Fitting a nanobody to the helix and strand surface of AmmeMemoRadiSam system protein B

A surface that mixes charged and hydrophobic groups poses a double problem: a binder must cover the nonpolar parts while compensating any polar group it strips of water. AmmeMemoRadiSam system protein B from Thermococci presents such a site, where helices lie beside β-strands and glutamates and arginines mingle with aromatic and aliphatic side chains. All structures and binding outcomes described here come from computation, not measurement.

The target sequence is: MVIASTDMMHYGYAYGYMPFRARGDDLLGRIREWDFRVIQKILEFDYKGMFDEIRKMDHTMCGPGGVATAIVFSRLSGAVEAEVLHYTTSFEVSRSTDAIVGYVSIVMRKA

The starting nanobody is: QVQLVESGGGSVQAGGSLRLSCAASGNIENVITMGWFRQAPGKEREGVAALVRFSDKTYYADSVKGRFTVSLDNAKNTVYLQMNSLKPEDTALYYCAASNGISIDFGGLYSSRYYWGQGTQVTVSA

Here is the predicted structure of the unmutated complex.
């Protein structure tokens, strides 16, 4: 069993990264959708597709090399299932929209 | 919690068509995979078709490829199974399933975190 946790999008003026604009609850929804384009590739064990999505989106995910290593190691160990344990944003704690960070935890395991 | 409600089952003669529907509600934000399993009497439950919510990827059992189509209406959170050219061997209880994850082995599309519907019966007469 392998667990990967990482920071995803770094949204806002403070990060110089605002690939879209939205109001209120729509903003958090757009951020989740943005992150899940990358997360889906991780869940598919598709580390090449993960890097392709990151490049296309100019995504701010931390440590994509470390996540790719976790994918490869888990596959060599017989993992065939991956799922999101938790996804949240810094907004859930800070209540600030000036700088928002997405966070994900993913488990990779044998069937 | 995630609730799944199936509809559209019934009886049909071989060569006929049916369309199953499954409406998802509750805490569906993290649902990634939706699909269909079936279980005939005396057999193990088997995967039929699944799709990945945020992509073009779909998965089909070999026995249904070309006859069945899985699709999703994201606005209604409803997954469909269009079943064409039905055969008596398609007779089974059909279950809607949802998961927060992906299995890359469709024949072993198992996850301890599947949410299940109650099932809808499909009966195909010779």
């Amino acid at each position: 069993m392998v667990i990967a946790s990482t920071d995803m999008m770094h949204y806002g003026y403070a990060y110089g990264y605002m690939p879209f604009r939205a109001r209120g609850d729509d903003l958090l929804g757009r951020i989740r959708e943005w992150d899940f384009r990358v997360i889906q590739k991780i869940l598919e064990f598709d580390y090449k597709g993960m890097f392709d999505e990151i490049r296309k989106m100019d995504h701010t995910m931390c440590g994509p090399g470390g996540v790719a290593t976790a994918i490869v190691f888990s596959r060599l160990s017989g993992a065939v299932e991956a799922e999101v344990l938790h996804y949240t944003t810094s907004f859930e704690v800070s209540r600030s929209t000036d700088a928002i960070v997405g966070y994900v935890s993913i488990v990779m395991r044998k069937a | 919690q995630v609730q799944l409600v199936e509809s559209g089952g019934g009886s049909v003669q071989a060569g006929g068509s049916l369309r199953l529907s499954c409406a998802a509600s509750g805490n569906i934000e993290n649902v990634i995979t939706m699909g269909w399993f079936r279980q005939a009497p005396g057999k193990e439950r088997e995967g039929v078709a699944a799709l990945v919510r945020f992509s073009d990827k779909t998965y089909y059992a070999d026995s249904v490829k070309g006859r069945f189509t899985v699709s999703l209406d994201n606005a209604k959170n409803t997954v469909y199974l269009q079943m064409n050219s039905l055969k008596p061997e398609d007779t089974a209880l059909y279950y809607c399933a949802a998961s927060n994850g992906i299995s890359i082995d469709f024949g072993g599309l198992y996850s301890s975190r599947y949410y299940w519907g109650q099932g809808t019966q499909v009966t195909v007469s010779a």

Numbering is sequential along each chain and follows no antibody scheme. The nanobody begins with CDR1 against target Arg32 and Leu43, CDR2 against target Phe36, Gln40 and Glu44, and CDR3 making backbone hydrogen bonds along the target strand from Val80 to Val84. Each design is built on the running best, initially this nanobody, and compared with it.

The first design puts methionine in place of binder Phe54 and aspartate in place of Ser111, and the pair is predicted to be tolerated. Methionine rests against target Phe36, as the ring did. Asp111 brings a like charge near target Glu81, and binder Lys57 loses its salt bridge to target Glu44, without evident net cost. The starting nanobody remains the running best.

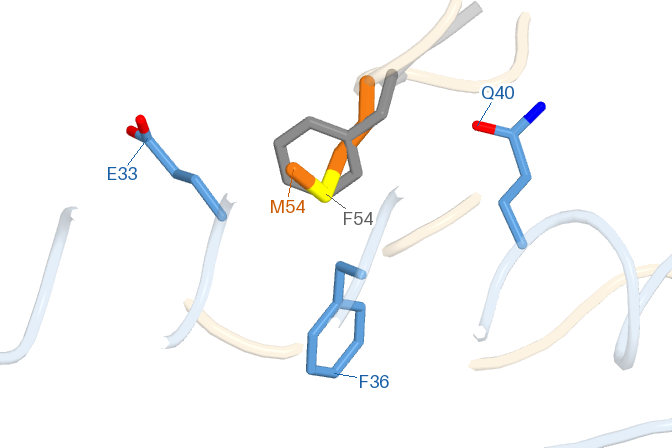
Methionine (orange) in place of binder Phe54 (gray), with target Glu33, Phe36 and Gln40 in blue. Only one of the repeated predictions is pictured each time, with dashes for its possible hydrogen bonds; the discussion ignores those that don't recur across predictions.

Aspartate in place of binder Glu29, tyrosine in place of Asn30, valine in place of Ile32 and lysine in place of Val52 are together predicted to boost binding. Asp29 adds a salt bridge to target Arg32. Tyr30 gives up asparagine's hydrogen bond to that arginine and lies against target Val84, His86 and Tyr87, hydrogen bonding to His86 and the Tyr87 backbone. Val32 touches target Phe36 as well as Leu43, and Lys52 pairs with target Glu44. Both charge pairing and broader packing may contribute, and all four substitutions are carried forward.

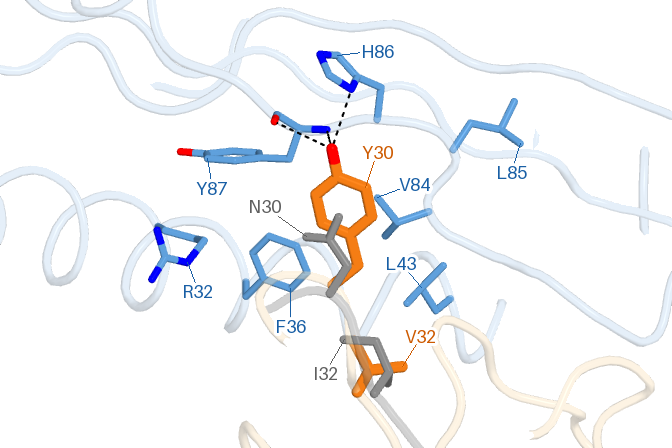
Tyrosine in place of binder Asn30 and valine in place of Ile32, with target Arg32, Phe36, Leu43 and Val84 to Tyr87.

A design with proline in place of binder Val32, leucine in place of both Phe54 and Ile102, and phenylalanine in place of Asn100 ranks far lower. No reliable arrangement of the complex emerges. The old residues covered target Phe36 and Leu43 and bonded to the backbone of target Ala82 and Val84. With all three loops altered, the loss cannot be traced to one substitution.

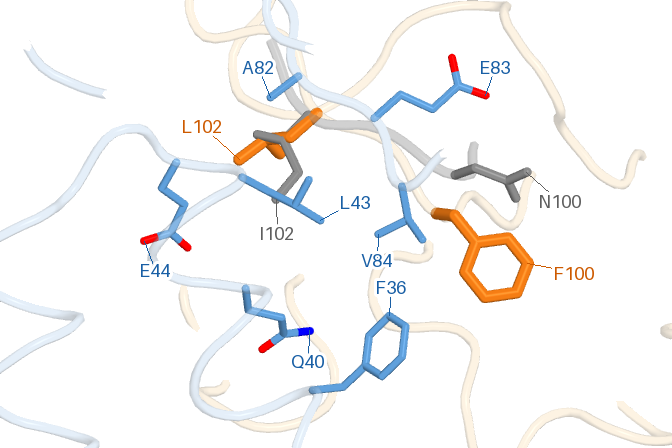
Leucine in place of binder Ile102 and phenylalanine in place of Asn100, with target Leu43, Glu44 and Ala82 to Val84.

Arginine in place of binder Ile102, with histidine in place of Ser112, is predicted to be severely damaging. Ile102 lay against target Leu43 and Glu44, and Ser112 hydrogen bonded to target Glu81. The variant cannot be placed with confidence, so its contacts are unknown. A long, charged side chain may be a poor neighbour for Leu43, although the histidine could also be responsible.

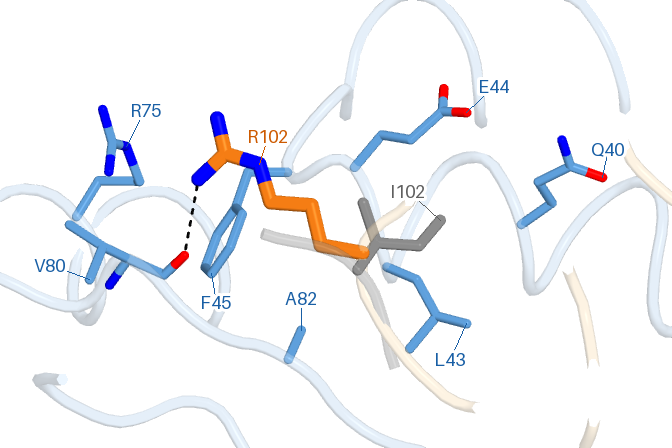
Arginine in place of binder Ile102, with target Leu43, Glu44, Phe45 and Ala82.

Histidine in place of binder Tyr30 ranks about level, and tyrosine stays. The smaller ring loses the hydrogen bond to target His86 but keeps the packing on Val84, His86 and Tyr87 and the bond to the Tyr87 backbone. What the two rings share appears to matter more than the missing bond.

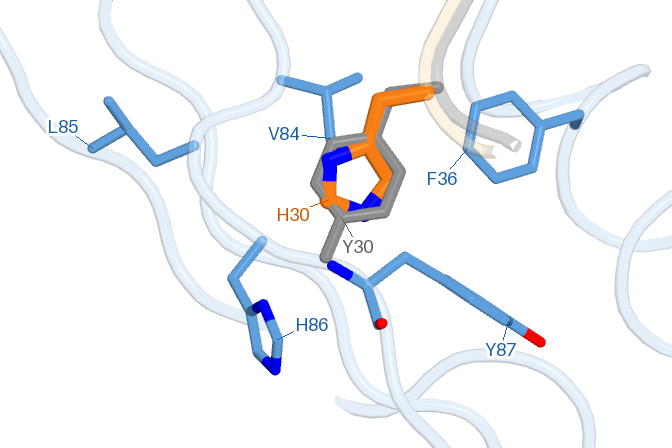
Histidine in place of binder Tyr30, with target Val84, His86 and Tyr87.

Threonine in place of both binder Asp29 and Ser103 is predicted to diminish binding. Thr29 still touches target Arg32 but cannot form the salt bridge. Thr103 gains a hydrogen bond to the backbone of target Val80, which serine only grazed, while binder Ile102 loses contact with target Glu44. The cost may lie in the lost charge or in a branched residue disturbing CDR3.

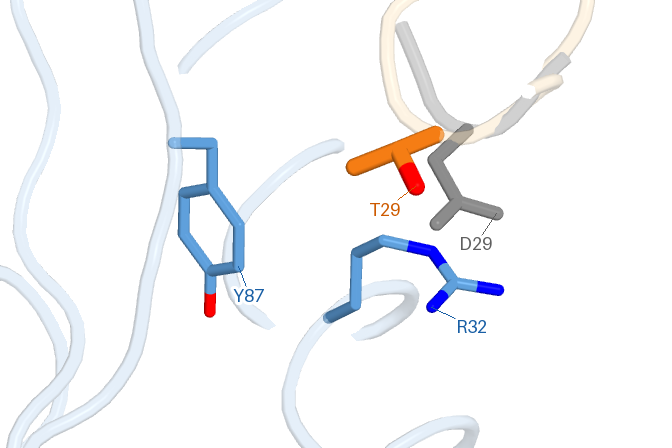
Threonine in place of binder Asp29, with target Arg32 and Tyr87.

Leucine in place of binder Gly101 is predicted to be highly advantageous. Glycine scarcely reached the strand, whereas leucine lies against target Glu83, and binder Asp105 now meets target Val80. Glutamate has a hydrocarbon stem that a nonpolar group can cover, and replacing glycine may also steady the loop. These effects seem to outweigh the loss of binder Tyr30's hydrogen bond to target His86 and binder Lys52's salt bridge to target Glu44. This design becomes the running best.

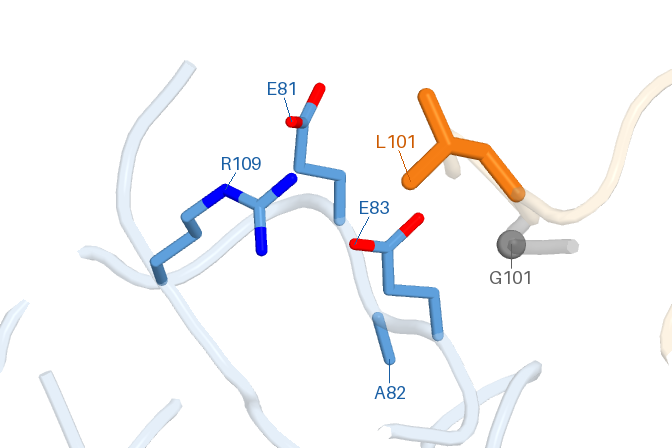
Leucine in place of binder Gly101, with target Glu81, Ala82, Glu83 and Arg109.

With valine in place of binder Ile102 and arginine in place of Phe106, the design ranks higher. Valine preserves the packing on target Leu43 and Glu44 and the backbone bond to Ala82, while neither residue at 106 has a lasting contact with the target. The altered positions therefore do not explain the gain, though new hydrogen bonds join binder Ser55 to target Glu44 and binder Ser112 to target Glu81. Both substitutions are kept.

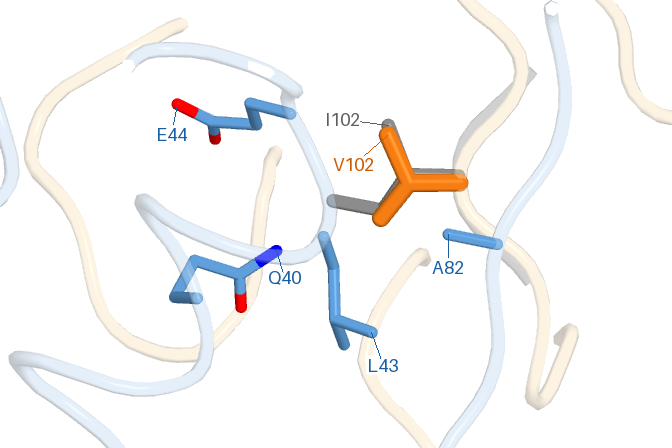
Valine in place of binder Ile102, with target Gln40, Leu43, Glu44 and Ala82.

Lysine in place of binder Val102 and aspartate in place of Ile104 are predicted to diminish binding sharply. The complex has no dependable geometry. Previously Val102 covered target Leu43, Ile104 sat among target Glu44, Phe45, Arg75 and Val80, and both paired with the strand backbone. Charges are costly to remove from water, which probably makes them ill suited to this partly hydrophobic stretch.

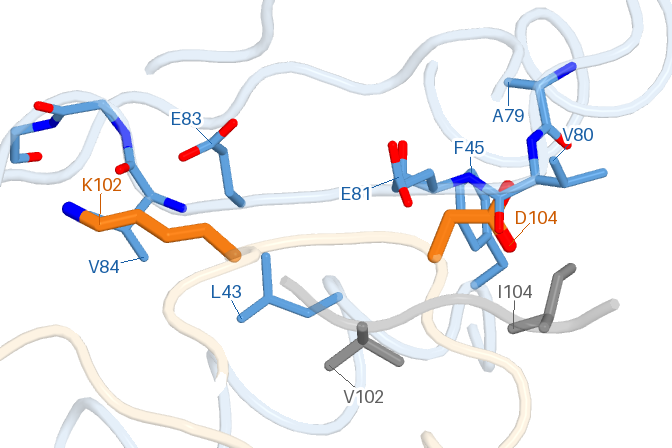
Lysine in place of binder Val102 and aspartate in place of Ile104, overlaid on the earlier design's pose, with target Leu43, Phe45 and Val80.

On its own, lysine in place of binder Phe54 ranks far lower. The ring lay against target Glu33, Phe36 and Gln40. Lysine still touches the latter two and forms a salt bridge with Glu33, but the backbone hydrogen bond to Gln40 disappears, as does binder Ile104's contact with target Glu44. An ion pair is apparently poor payment for a broad nonpolar face.

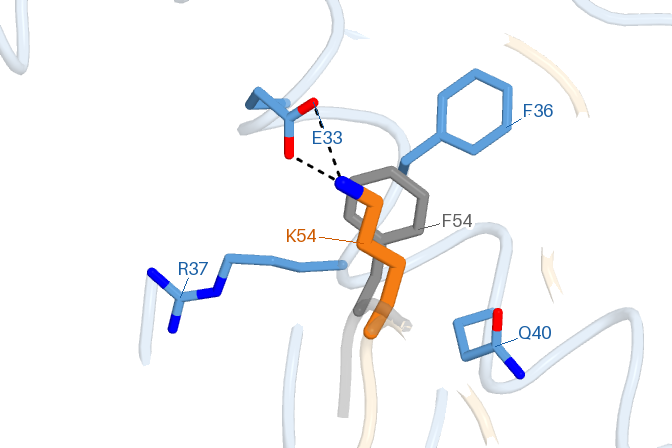
Lysine in place of binder Phe54, with target Glu33, Phe36, Arg37 and Gln40.

Proline in place of binder Ser103 is predicted to be damaging. Serine hardly touched the target and proline makes no stable contact, but neighbouring Val102 loses its backbone bond to target Ala82. Target Glu44 also parts from binder Ser55 and Ile104, though it regains Lys52. Proline's constrained backbone plausibly distorts the pairing between loop and strand.

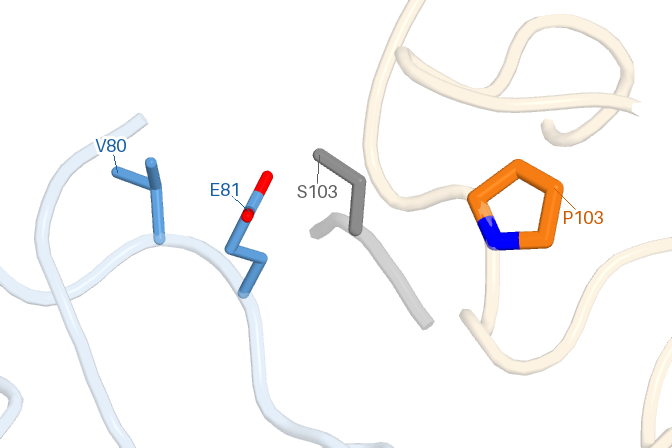
Proline in place of binder Ser103, with target Val80 and Glu81.

Another design has phenylalanine in place of binder Tyr30, alanine in place of Ser55, methionine in place of Ile104 and glutamine in place of Arg113, and it ranks much lower. Phe30 keeps its packing but lacks the hydroxyl that bonded to the backbone of target Tyr87. Ala55 loses the hydrogen bond to target Glu44, Met104 no longer touches that residue, and Gln113 forfeits the salt bridge to target Glu83. The combined loss of polar partners is a likely cause, with no single culprit identifiable.

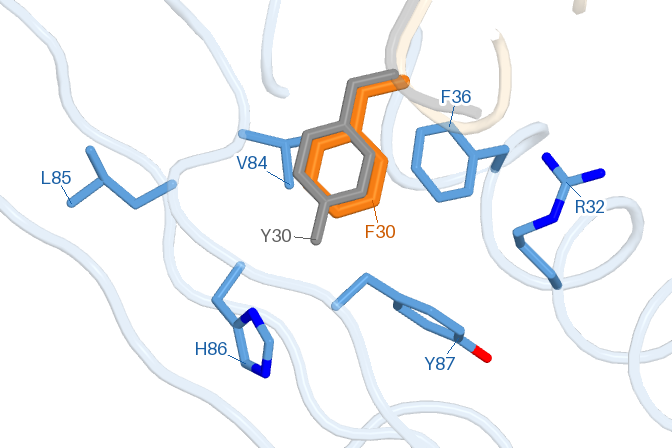
Phenylalanine in place of binder Tyr30, with target Phe36, Val84, His86 and Tyr87.

Threonine in place of binder Asn100 is predicted to be tolerated. In this background either residue only brushes target Ala82, Glu83 and Val84, so exchanging small polar side chains presumably changes little. The running best keeps asparagine.

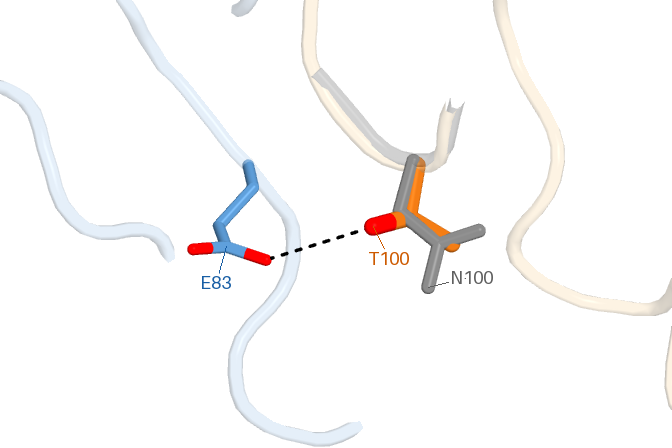
Threonine in place of binder Asn100, with target Glu83.

Asparagine in place of binder Asp29, with valine in place of Ile104, leaves the ranking about the same. Asn29 stays against target Arg32 without the salt bridge. Val104 no longer reaches target Arg75 but retains Glu44, Phe45 and Val80, along with the backbone bond. Both lost contacts thus appear dispensable, though neither substitution is adopted.

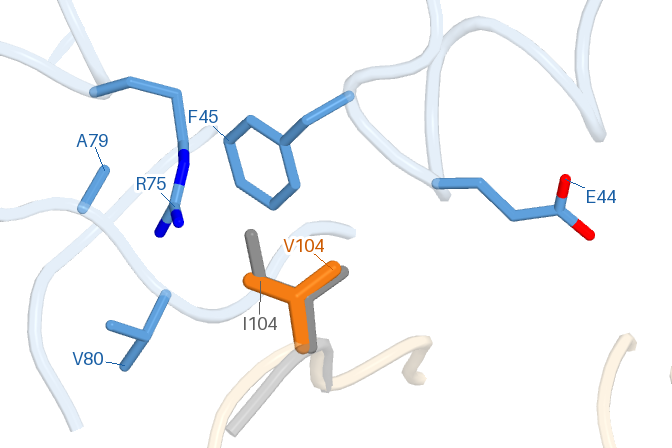
Valine in place of binder Ile104, with target Glu44, Phe45, Arg75 and Val80.

Isoleucine in place of binder Lys52 and alanine in place of Ser112 are predicted to diminish binding. Packing at position 52 shifts from target Gln40 to Glu44, and Gln40 exchanges its packing against binder Phe54 for contact with Ser55. Ala112 loses serine's hydrogen bonding to target Glu81. Either the rearranged CDR2 or the missing hydroxyl could account for the decline.

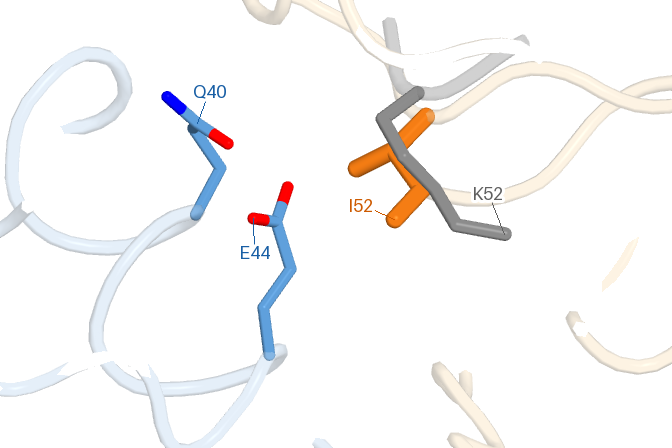
Isoleucine in place of binder Lys52, with target Gln40 and Glu44.

Leucine in place of binder Phe54, now as a single substitution, ranks lower. It keeps contact with target Phe36 and Gln40 but loses Glu33 and the backbone hydrogen bond to Gln40, and binder Val32 slips off target Phe36. Hydrophobicity alone seems insufficient here, and the reach or shape of the side chain probably counts too.

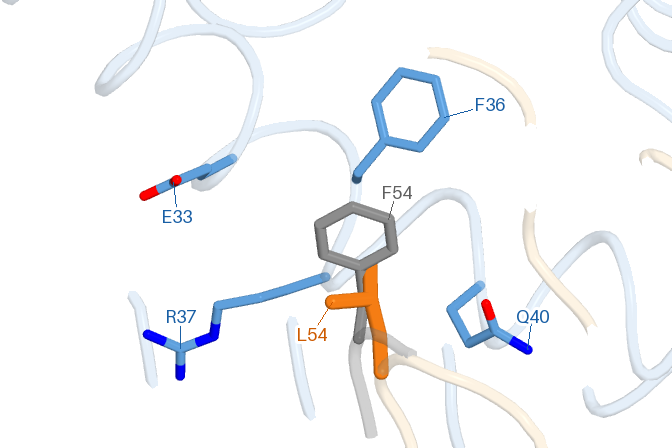
Leucine in place of binder Phe54, with target Glu33, Phe36, Arg37 and Gln40.

Threonine in place of binder Phe54, arginine in place of Val102, leucine in place of Ile104 and tyrosine in place of Ser112 are together predicted to be very damaging. No trustworthy placement is found. The old residues supplied packing on target Phe36, Leu43 and Phe45 and hydrogen bonding to Glu81. The result resembles those of the other designs with a charge at 102, although each carries additional substitutions.

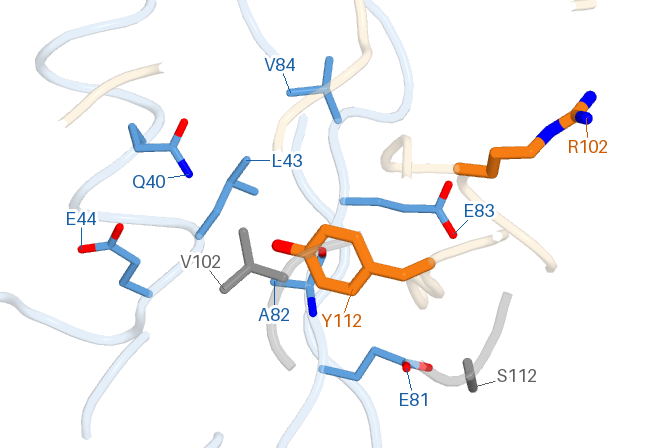
Tyrosine in place of binder Ser112 and arginine in place of Val102, overlaid on the earlier design's pose, with target Leu43, Glu44, Glu81 and Glu83.

The best design overall differs from the start by carrying Asp29, Tyr30, Val32, Lys52, Leu101, Val102 and Arg106. It ranks far higher than the starting nanobody, and its interface is predicted with confidence.

Its sequence is: QVQLVESGGGSVQAGGSLRLSCAASGNIDYVVTMGWFRQAPGKEREGVAALKRFSDKTYYADSVKGRFTVSLDNAKNTVYLQMNSLKPEDTALYYCAASNLVSIDRGGLYSSRYYWGQGTQVTVSA

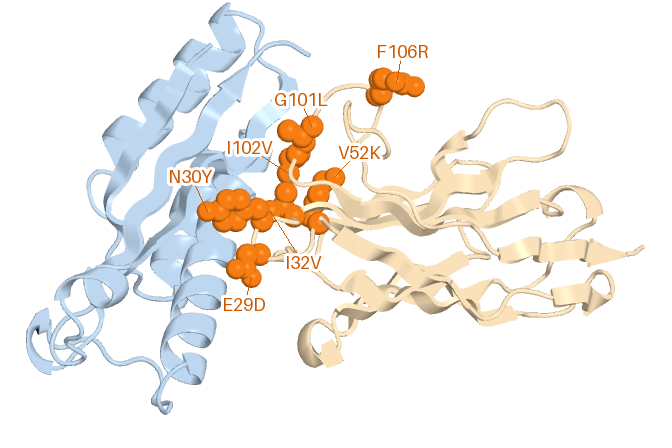
The final complex, with the target pale blue, the binder pale orange and side chains that differ from the start as orange spheres.

The predictions favor a binder whose CDR3 pairs with the backbone of target Val80 and Ala82 while covering the surroundings with aliphatic side chains. Leucine at binder position 101, over target Glu81 and Glu83, is the clearest single gain. Valine or isoleucine suits binder position 102, beside target Leu43, and position 104, beside target Phe45. Phenylalanine is favored at binder position 54 against target Phe36, with methionine tolerated in an early design. Binder position 30 takes a hydrogen-bonding ring, tyrosine or histidine, that reaches the backbone of target Tyr87.

Around this core, the favored design meets target Glu44, Glu81 and Glu83 with binder Ser55, Ser112 and Arg113, although none of these is tested alone. The predictions argue against proline at binder position 103 and lysine or leucine at 54, and, on the evidence of combined substitutions, against charges at 102 and 104. Salt bridges are an unreliable guide on this surface, and predicted binding fares best when nonpolar packing and backbone pairing stay intact.